Antibody Fv variants against a Lactobacillaceae GNAT family N-acetyltransferase

The binder covered a surface of this acetyltransferase where exposed loops meet neighbouring helices and strands, mixing charged side chains with small hydrophobic patches. All structures and binding outcomes described here were predicted by computation, and none was measured.

Target sequence: MICSVIIKNNKLAFQEYKTMSQKLSFQKASENDLEQIVSMYRISFKKLYDRYHDEKTSPYKEPAEVIQRKIRQNSSFFFFITEDRVRVGLIRVMLDPKQPNAKISPLLVLPSFQGQKIAQHALAAIENLFPDIKTWYVDTIKQEDKLVHLYLKCGYKIIEDKNQNIQPGMDLVFFSKES

Starting Fv: VH: QVQLQQSGAELVKPGASVKLSCKASGYTFTDHNIYWVKQRPGQGLEWIGEIDPDEGDTNFNEKFKSKATLTVDKSSSTAYMQLSSLTSEDSAVYYCTRLPSRAYWGQGTLVTVSA VL: DIQMTQSPASLSVSVGETVTITCRASENLDGLLAWYQQKQGKSPQLLVYAAKFLADGVPSRFSGSGSGTQYSLKINSLQSEDFGSYYCQHKDDDTVTFGGGTKLEIK

Co-folded model of the target and the binder:
């Protein structure tokens, strides 16, 4: 198994993780990738937006300038999830400035590339890029059973006292995983 | 090196059932859904359904929900499709395939339904 | 069910020409449209994903466009290696739909 070493310098934009059965890699995104990231947001979150009409928390219509600000943030990293030189998904890692904690927000796989365990493999592999992180956090919609089961299958545990009602029929559920 | 090897041609009578196989090699079988596709002569491709070989979950085109049953055998890395209550409309070539990013197709299995 | 109509079904053209292949859907695809090239005896190869993004290594003479119900693949300055069959495909997390294919032949 060959593992890539993360270099903290922003000039190194590519990390590769390779397994025996699947070649996924992480490619750090830059401001030059803004159009593609926005497109991935619009494509990947449309179904959830249509189902819940969530104007408060949904990334579906997040303005490009807000996404651009997230790319620029010191503690926020967008990575394309790449398979065979195709950018099949996107994962954003948000580092806590004072604790060895990270939050994933968002994680998406383009709908056309689902059915390959990409999200599951990316969640496992992203920890190798951040070996100093002890605790990982994620949240999703409680009513979306497939998303909830994804995180449970990946070793995440529900934080029982933290559920947040967003609107009738839509609750956020929060997860943590110890590395 | 990804390979999907399908079972041989079938000649069957109306009202019968047939079970087609698709043996996978060259990759981790449980990592990729198996898709089944129908092609009648001179017609386009129709998606029948898909199966997650890890969990056994299935998803079907509504047109085929009562016609097709999808299963897997993890130990042999083989997917199966059973077609029931066969009519002449079911005469076609049936493909198994692995999507997406690098689409791999089996060679197809001809099913002929004849009285 | 989504119906997808791909046109033309076949096309006879010369090297150096510009070709446009279209794919029309019965409903909005939300940009979830891919283009594949298949040469005889080979598996399909992805050219364009999410309507307009080229797979890495695909020559820039290929471009995808469109939204909603209408999508196009354009090949500028056709090369001899571009002959073969082309398919549009819609896939989301629920459904898979294919276009009927376009066979691109040497004139």
């Amino acid at each position: 198994m060959i593992c890539s070493v993360i270099i903290k310098n922003n000039k190194l934009a590519f990390q590769e993780y390779k397994t025996m059965s699947q070649k996924l890699s992480f490619q750090k995104a830059s401001e030059n990738d803004l159009e593609q990231i926005v497109s991935m947001y619009r494509i990947s979150f449309k179904k959830l937006y249509d189902r819940y009409h969530d104007e408060k928390t949904s990334p579906y219509k997040e303005p490009a300038e807000v996404i651009q600000r997230k790319i620029r943030q010191n503690s926020s990293f967008f990575f394309f999830i790449t398979e065979d030189r195709v950018r099949v998904g996107l994962i954003r890692v948000m580092l806590d400035p004072k604790q060895p904690n990270a939050k994933i927000s968002p994680l998406l796989v383009l709908p056309s590339f689902q059915g390959q365990k990409i999200a599951q493999h990316a969640l496992a592999a992203i920890e190798n890029l951040f070996p100093d992180i002890k605790t990982w956090y994620v949240d999703t919609i409680k009513q979306e059973d497939k998303l909830v089961h994804l995180y449970l299958k990946c070793g995440y545990k529900i934080i029982e006292d933290k559920n947040q009602n967003i609107q009738p029929g839509m609750d956020l559920v929060f997860f943590s995983k110890e590395s | 090196q990804v390979q999907l090897q399908q079972s041989g041609a079938e000649l069957v009578k109306p009202g019968a059932s047939v079970k087609l196989s698709c043996k996978a090699s060259g990759y981790t079988f449980t990592d990729h859904n198996i898709y089944w596709v129908k092609q009648r002569p001179g017609q386009g491709l129709e998606w029948i359904g898909e199966i997650d070989p890890d969990e056994g979950d299935t998803n079907f085109n509504e047109k085929f929900k009562s016609k097709a049953t999808l299963t897997v055998d993890k130990s042999s890395s083989t997917a199966y499709m059973q077609l029931s209550s066969l009519t002449s409309e079911d005469s076609a070539v049936y493909y198994c395939t692995r999507l997406p990013s690098r689409a791999y197709w089996g060679q197809g299995t001809l099913v002929t339904v004849s009285a | 069910d989504i119906q997808m109509t791909q046109s033309p079904a076949s096309l006879s053209v010369s090297v150096g020409e510009t070709v446009t292949i279209t794919c029309r859907a019965s409903e909005n695809l939300d940009g979830l449209l891919a283009w594949y090239q298949q040469k005889q005896g080979k598996s399909p190869q992805l050219l364009v994903y999410a309507a307009k993004f080229l797979a890495d290594g695909v020559p820039s003479r290929f471009s995808g466009s469109g939204s909603g119900t209408q999508y196009s693949l354009k090949i500028n300055s056709l090369q001899s290696e571009d002959f073969g069959s082309y398919y549009c495909q819609h896939k989301d997390d629920d459904t898979v739909t294919f276009g009927g294919g376009t066979k691109l032949e040497i004139k």

Numbering runs sequentially along each chain, and binder residues are marked heavy or light. In the starting model, both chains met the target loop from Leu110 to Lys117. The heavy chain also reached target Ser21, Glu83 and His121, while the light chain lay against target Ile43, Lys47 and Val86. Each variant was compared with its parent, the best design up to that point.

Variant 1. With heavy p.Asp31Tyr/heavy p.Asp52Ala/light p.Lys52His, predicted binding was much weaker. In the parent, heavy Asp31 in CDR-H1 rested against target His121, heavy Asp52 in CDR-H2 grazed target Lys117, and light Lys52 in CDR-L2 formed a salt bridge with target Glu35. The variant could not be placed reliably on the target, so its contacts were unknown. Removing two carboxylates near histidine and lysine side chains may have been costly, but no swap could be blamed individually. The parent was kept.

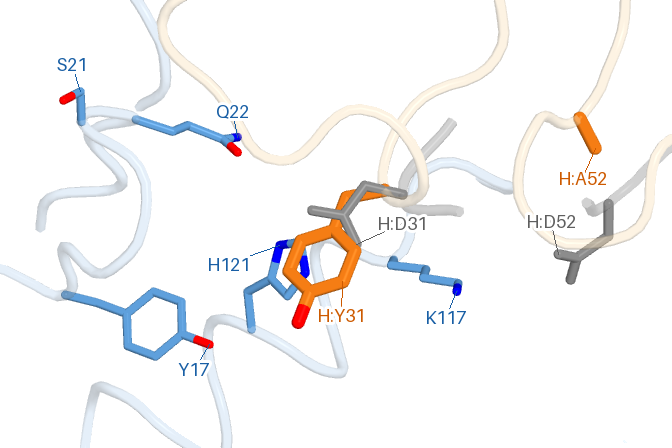
Heavy p.Asp31Tyr/heavy p.Asp52Ala near target Lys117 and His121, with old side chains in gray, new ones in orange and target residues in blue. Throughout, dashed lines are the polar contacts of just the one model drawn; a bond that most other predictions lack is treated as absent in the text.

Variant 2. The combination heavy p.Asn33Gly/heavy p.Glu55Gln/light p.Gly31Phe left predicted affinity essentially unchanged. Heavy Asn33 in CDR-H1 had packed against target Gly115 and shared a backbone hydrogen bond with it, whereas glycine only brushed target Gln116. Heavy position 55 had no lasting contact in either form. Light Phe31 in CDR-L1 settled against target Ile43, but light Leu32 lost that residue and heavy Ser101 lost target Glu83 and Phe113. New hydrogen bonds elsewhere may have offset these losses. None of the swaps was retained.

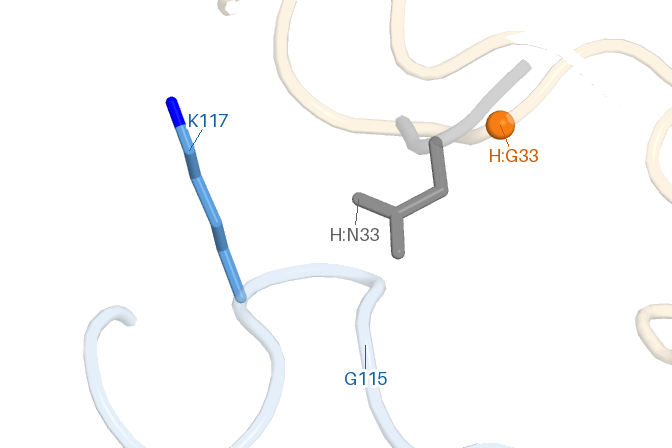
Heavy p.Asn33Gly beside target Gly115 and Lys117.

Variant 3. The single swap light p.Gly31Asn was predicted to strengthen binding. Glycine had scarcely reached target Ile43, on a helix facing CDR-L1, and asparagine packed against it. A modest side chain probably filled spare room there. Phenylalanine had also reached this isoleucine with no net gain, though alongside other swaps, so the two could not be compared directly. This variant became the parent.

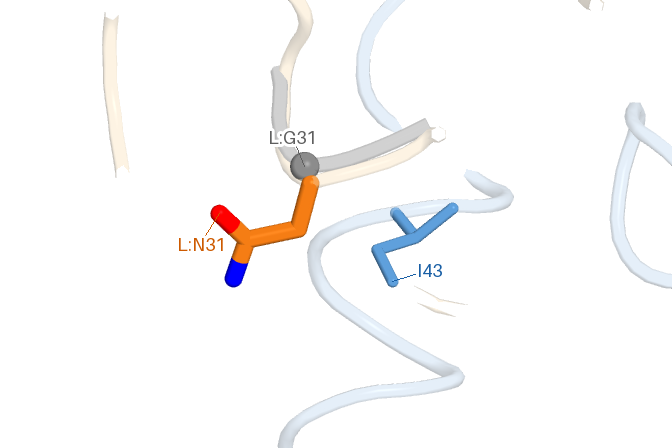
Light p.Gly31Asn beside target Ile43.

Variant 4. Heavy p.Leu99Asn, in CDR-H3, was predicted to be tolerated, with no clear gain. Leucine had made only glancing contact with target Gln116, while asparagine packed against it. Heavy Arg102 gained a salt bridge to target Glu83 and a contact with target Phe113, which heavy Pro100 lost, and heavy Asp31 reached target Lys117. The loop seemed to redistribute its contacts without benefit, and the parent stayed.

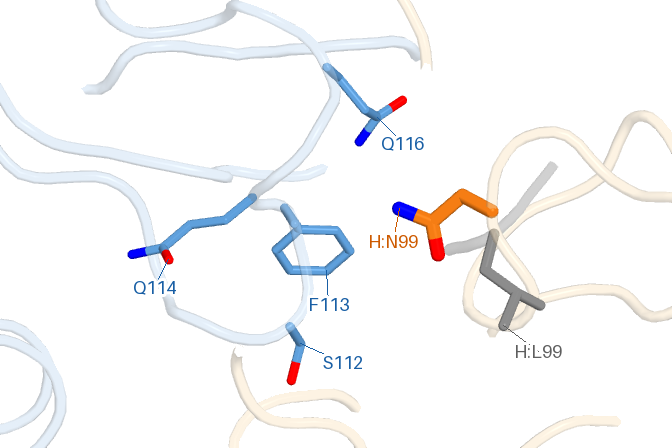
Heavy p.Leu99Asn with target Ser112, Phe113, Gln114 and Gln116.

Variant 5. Predicted affinity increased with light p.Phe53Val. The CDR-L2 phenylalanine had lain against polar target Gln36 and Ser39, whereas valine met target Val86, a natural partner for a small aliphatic group. Contacts shifted elsewhere too: heavy Glu55 reached target His149, and light Leu32 reached target Leu110. Light Asp30 gave up its salt bridge with target Lys46 and replaced light Asn31 against target Ile43. Removing the bulky ring may have let the whole Fv settle differently. The swap was carried forward.

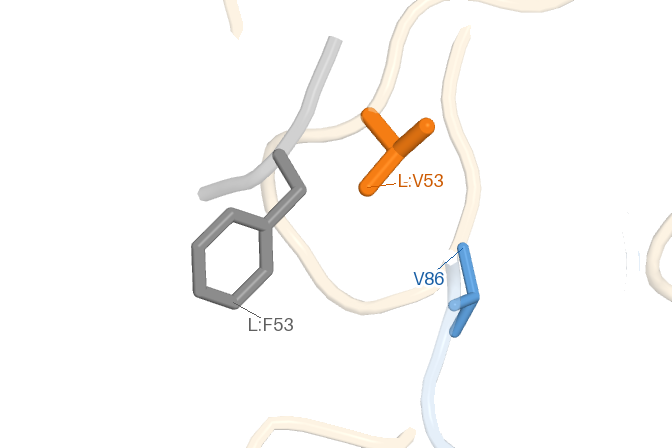
Light p.Phe53Val beside target Val86, with the old binder laid onto the new pose.

Variant 6. Heavy p.Asp54Glu made no appreciable difference to predicted binding. The CDR-H2 aspartate already packed against target Lys117 and formed a salt bridge with target Lys153. Glutamate preserved both contacts and added packing against that second lysine, while heavy Arg102 gained a hydrogen bond to the backbone of target Ser21. Either acid apparently had enough reach for these flexible lysines. Aspartate was kept.

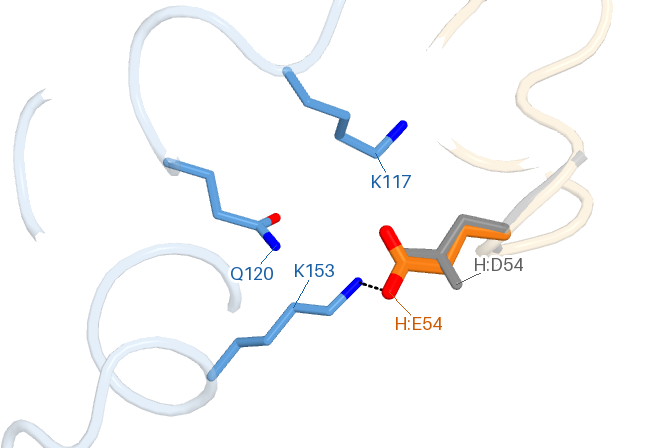
Heavy p.Asp54Glu with target Lys117, Gln120 and Lys153.

Variant 7. The set heavy p.Asp31Thr/heavy p.Glu55Tyr/heavy p.Ser101Arg was expected to reduce affinity. Heavy Thr31 lacked the aspartate's hydrogen bond to target His121. Heavy Glu55 in CDR-H2, unengaged at the time of variant 2, now had a hydrogen bond to target His149 and a salt bridge to target Lys153; tyrosine kept only packing against the histidine. In CDR-H3, heavy Arg101 formed salt bridges with target Glu83 and Asp84 but lost the serine's contact with target Phe113. The new charge pairs evidently did not compensate for the combined losses, and the parent remained.

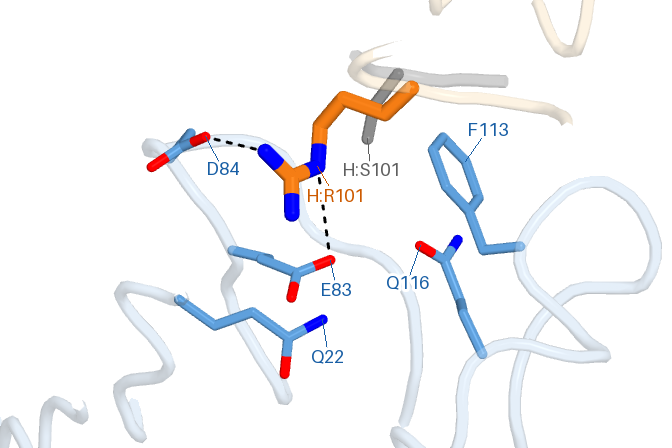
Heavy p.Ser101Arg with target Glu83, Asp84, Phe113 and Gln116.

Variant 8. Predicted binding was stronger with heavy p.Ser101Pro/light p.Asp30His/light p.Asp93Trp. In CDR-L3, light Asp93 had touched target Lys47 and Pro111, and tryptophan extended that footprint to target Ser44 and Gln114. A broad ring suits a surface formed by proline and the carbon stem of a lysine. Heavy Pro101 exchanged the serine's hydrogen bond to target Glu83 for packing, kept target Phe113 and may have stiffened CDR-H3. Light His30 lay against target Ile43, as aspartate had. Nearby, a backbone hydrogen bond from heavy Pro100 replaced the contacts of heavy His32 with target Gln116, and light Ala50 reached target Val86. The individual contributions were not separated, and all three swaps entered the new parent.

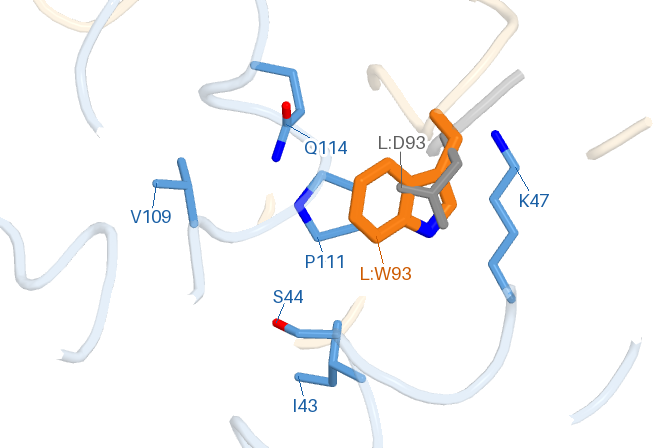
Light p.Asp93Trp with target Ser44, Lys47, Pro111 and Gln114.

Variant 9. Heavy p.Asp31Ser/heavy p.Asp52Leu/heavy p.Pro101Asn was predicted to be severely damaging. Heavy Ser31 lost the hydrogen bond and packing with target His121. Heavy Asp52 had by now formed a salt bridge with target Lys117, and leucine found no stable partner. Heavy Asn101 hydrogen bonded to target Glu83 and Gln116 and still touched target Phe113, but the backbone bond from heavy Pro100 disappeared. As in variant 1, a large predicted loss accompanied removal of both aspartates, suggesting that their charge mattered, although losing proline may also have contributed. The variant was discarded.

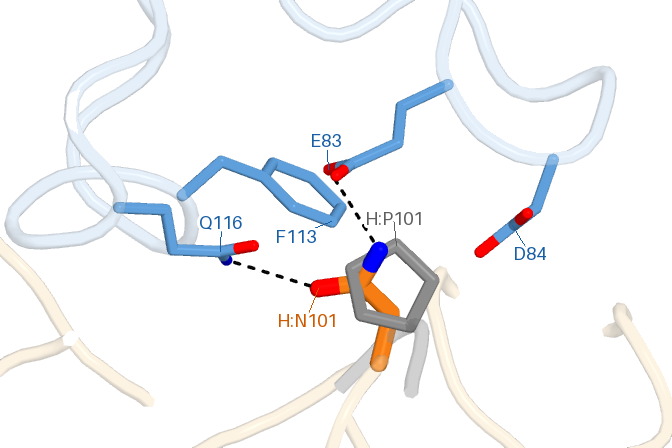
Heavy p.Pro101Asn with target Glu83, Asp84, Phe113 and Gln116.

Variant 10. Predicted affinity held steady with heavy p.Arg102Lys. The CDR-H3 arginine had packed against target Ser21 and formed a salt bridge with target Asp84, and lysine retained only the salt bridge. Either positive side chain seemed adequate opposite this acidic loop. Arginine stayed in the parent.

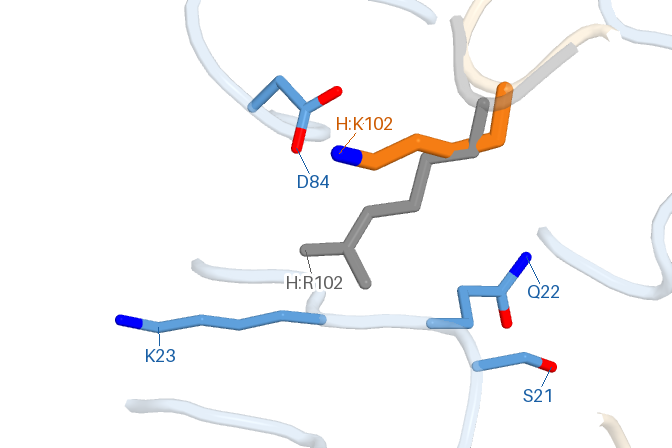
Heavy p.Arg102Lys with target Ser21, Gln22, Lys23 and Asp84.

Variant 11. Light p.Leu32Ser was predicted to be neutral. The CDR-L1 leucine had rested against target Ser112 and Phe113, whereas serine made a hydrogen bond to target Ser112. Light Lys91 lost its backbone bond to that same residue, and heavy Asp31 no longer packed against target His121. The leucine's hydrophobic contact appeared dispensable, but with no gain the parent was unchanged.

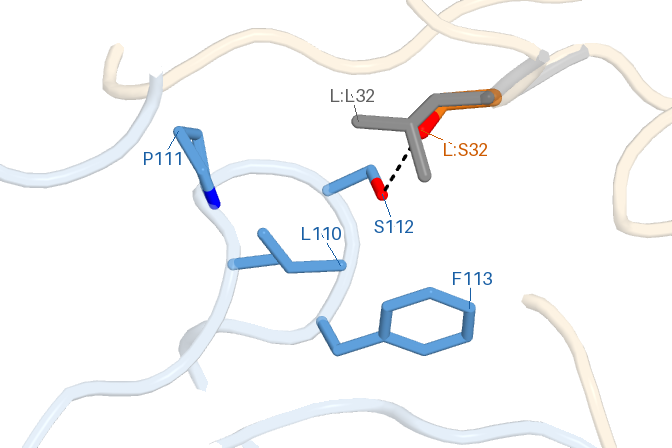
Light p.Leu32Ser beside the target loop from Leu110 to Phe113.

Variant 12. With light p.Leu54Val in CDR-L2, predicted binding was about the same. The leucine's backbone had hydrogen bonded to target Arg85, while valine made no persistent contact. That bond probably contributed little. The swap was not adopted.

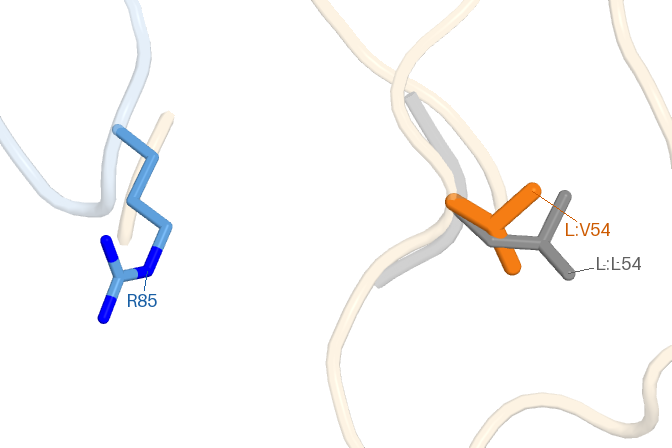
Light p.Leu54Val near target Arg85.

Variant 13. The set heavy p.Tyr27Asn/light p.Leu32Gly/light p.Val53Thr was expected neither to enhance nor to reduce affinity. Heavy Tyr27 in CDR-H1 had packed against target Ser21; asparagine merely grazed target Met20, and heavy Thr28 took over the serine contact. Light Gly32 gave up nearly all of the leucine's packing. Light Thr53 lay against target Val86, which valine only brushed in this parent. Threonine resembles valine in shape, so compactness may have mattered more than hydrophobicity there. The parent was retained.

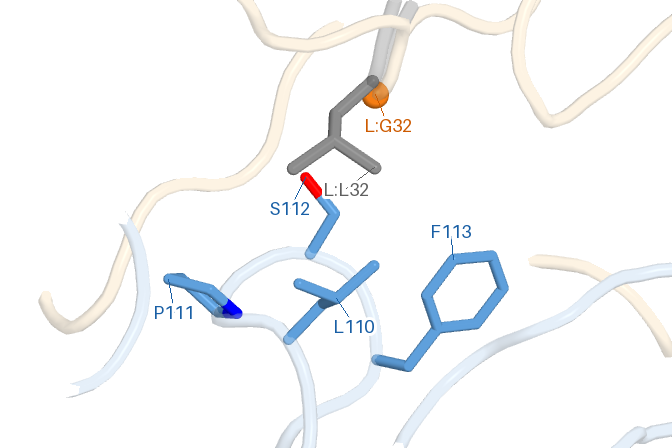
Light p.Leu32Gly with target Leu110, Pro111, Ser112 and Phe113.

Variant 14. Heavy p.Asp57Thr/light p.Leu32Tyr/light p.Asp92Asn produced no clear change in predicted affinity. Heavy Thr57 in CDR-H2 lost a faint contact with target Lys146, and light position 92 in CDR-L3 only skimmed target Pro111 in either form. Light Tyr32 kept the leucine's partners and added target Leu110, while heavy Arg98 and Arg102 gained hydrogen bonds to the backbone of target Ser21 and Met20, respectively. These extra contacts did not explain the flat outcome, and the parent stood.

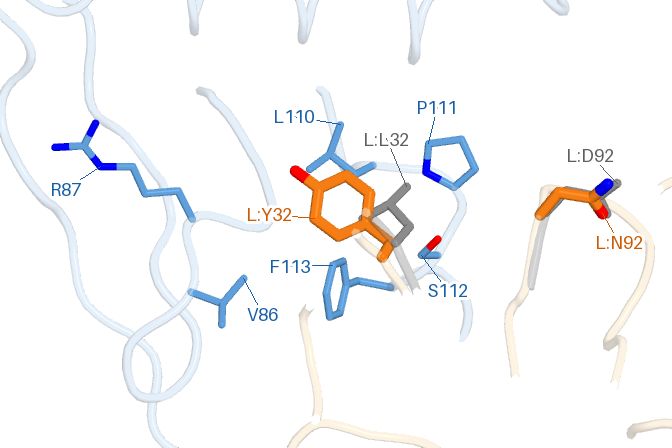
Light p.Leu32Tyr/light p.Asp92Asn with target Leu110, Pro111, Ser112 and Phe113.

The best design overall was variant 8, which carried heavy p.Ser101Pro/light p.Asp30His/light p.Gly31Asn/light p.Phe53Val/light p.Asp93Trp. Its interface was modelled with confidence, and its predicted binding was much stronger than that of the starting Fv.

Final Fv: VH: QVQLQQSGAELVKPGASVKLSCKASGYTFTDHNIYWVKQRPGQGLEWIGEIDPDEGDTNFNEKFKSKATLTVDKSSSTAYMQLSSLTSEDSAVYYCTRLPPRAYWGQGTLVTVSA VL: DIQMTQSPASLSVSVGETVTITCRASENLHNLLAWYQQKQGKSPQLLVYAAKVLADGVPSRFSGSGSGTQYSLKINSLQSEDFGSYYCQHKDWDTVTFGGGTKLEIK

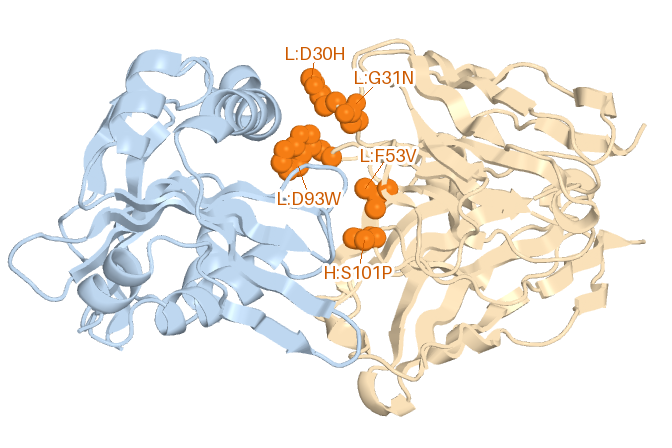
The whole final complex, with the target in pale blue, the binder in pale orange and side chains that differ from the start as orange spheres.

For this target, the predictions favored acidic heavy-chain residues facing its lysines and histidines: heavy Asp31 at target His121, heavy Asp52 at target Lys117, and heavy Asp54 and Glu55 at target Lys153. The central target loop was held by backbone hydrogen bonds from heavy Asn33, heavy Pro100 and light Lys91. Heavy position 102 suited either arginine or lysine opposite target Asp84, and light Asp94 paired with target Lys47.

The predicted gains came from asparagine at light 31, a compact branched residue at light 53 and, as a group, light Trp93, light His30 and heavy Pro101. Light 32 accepted residues from glycine to tyrosine without benefit. The predictions argued against restoring a bulky ring at light 53 and against removing the engaged heavy-chain acids, especially heavy Asp31 and Asp52 together, although those acids were only ever removed alongside other swaps.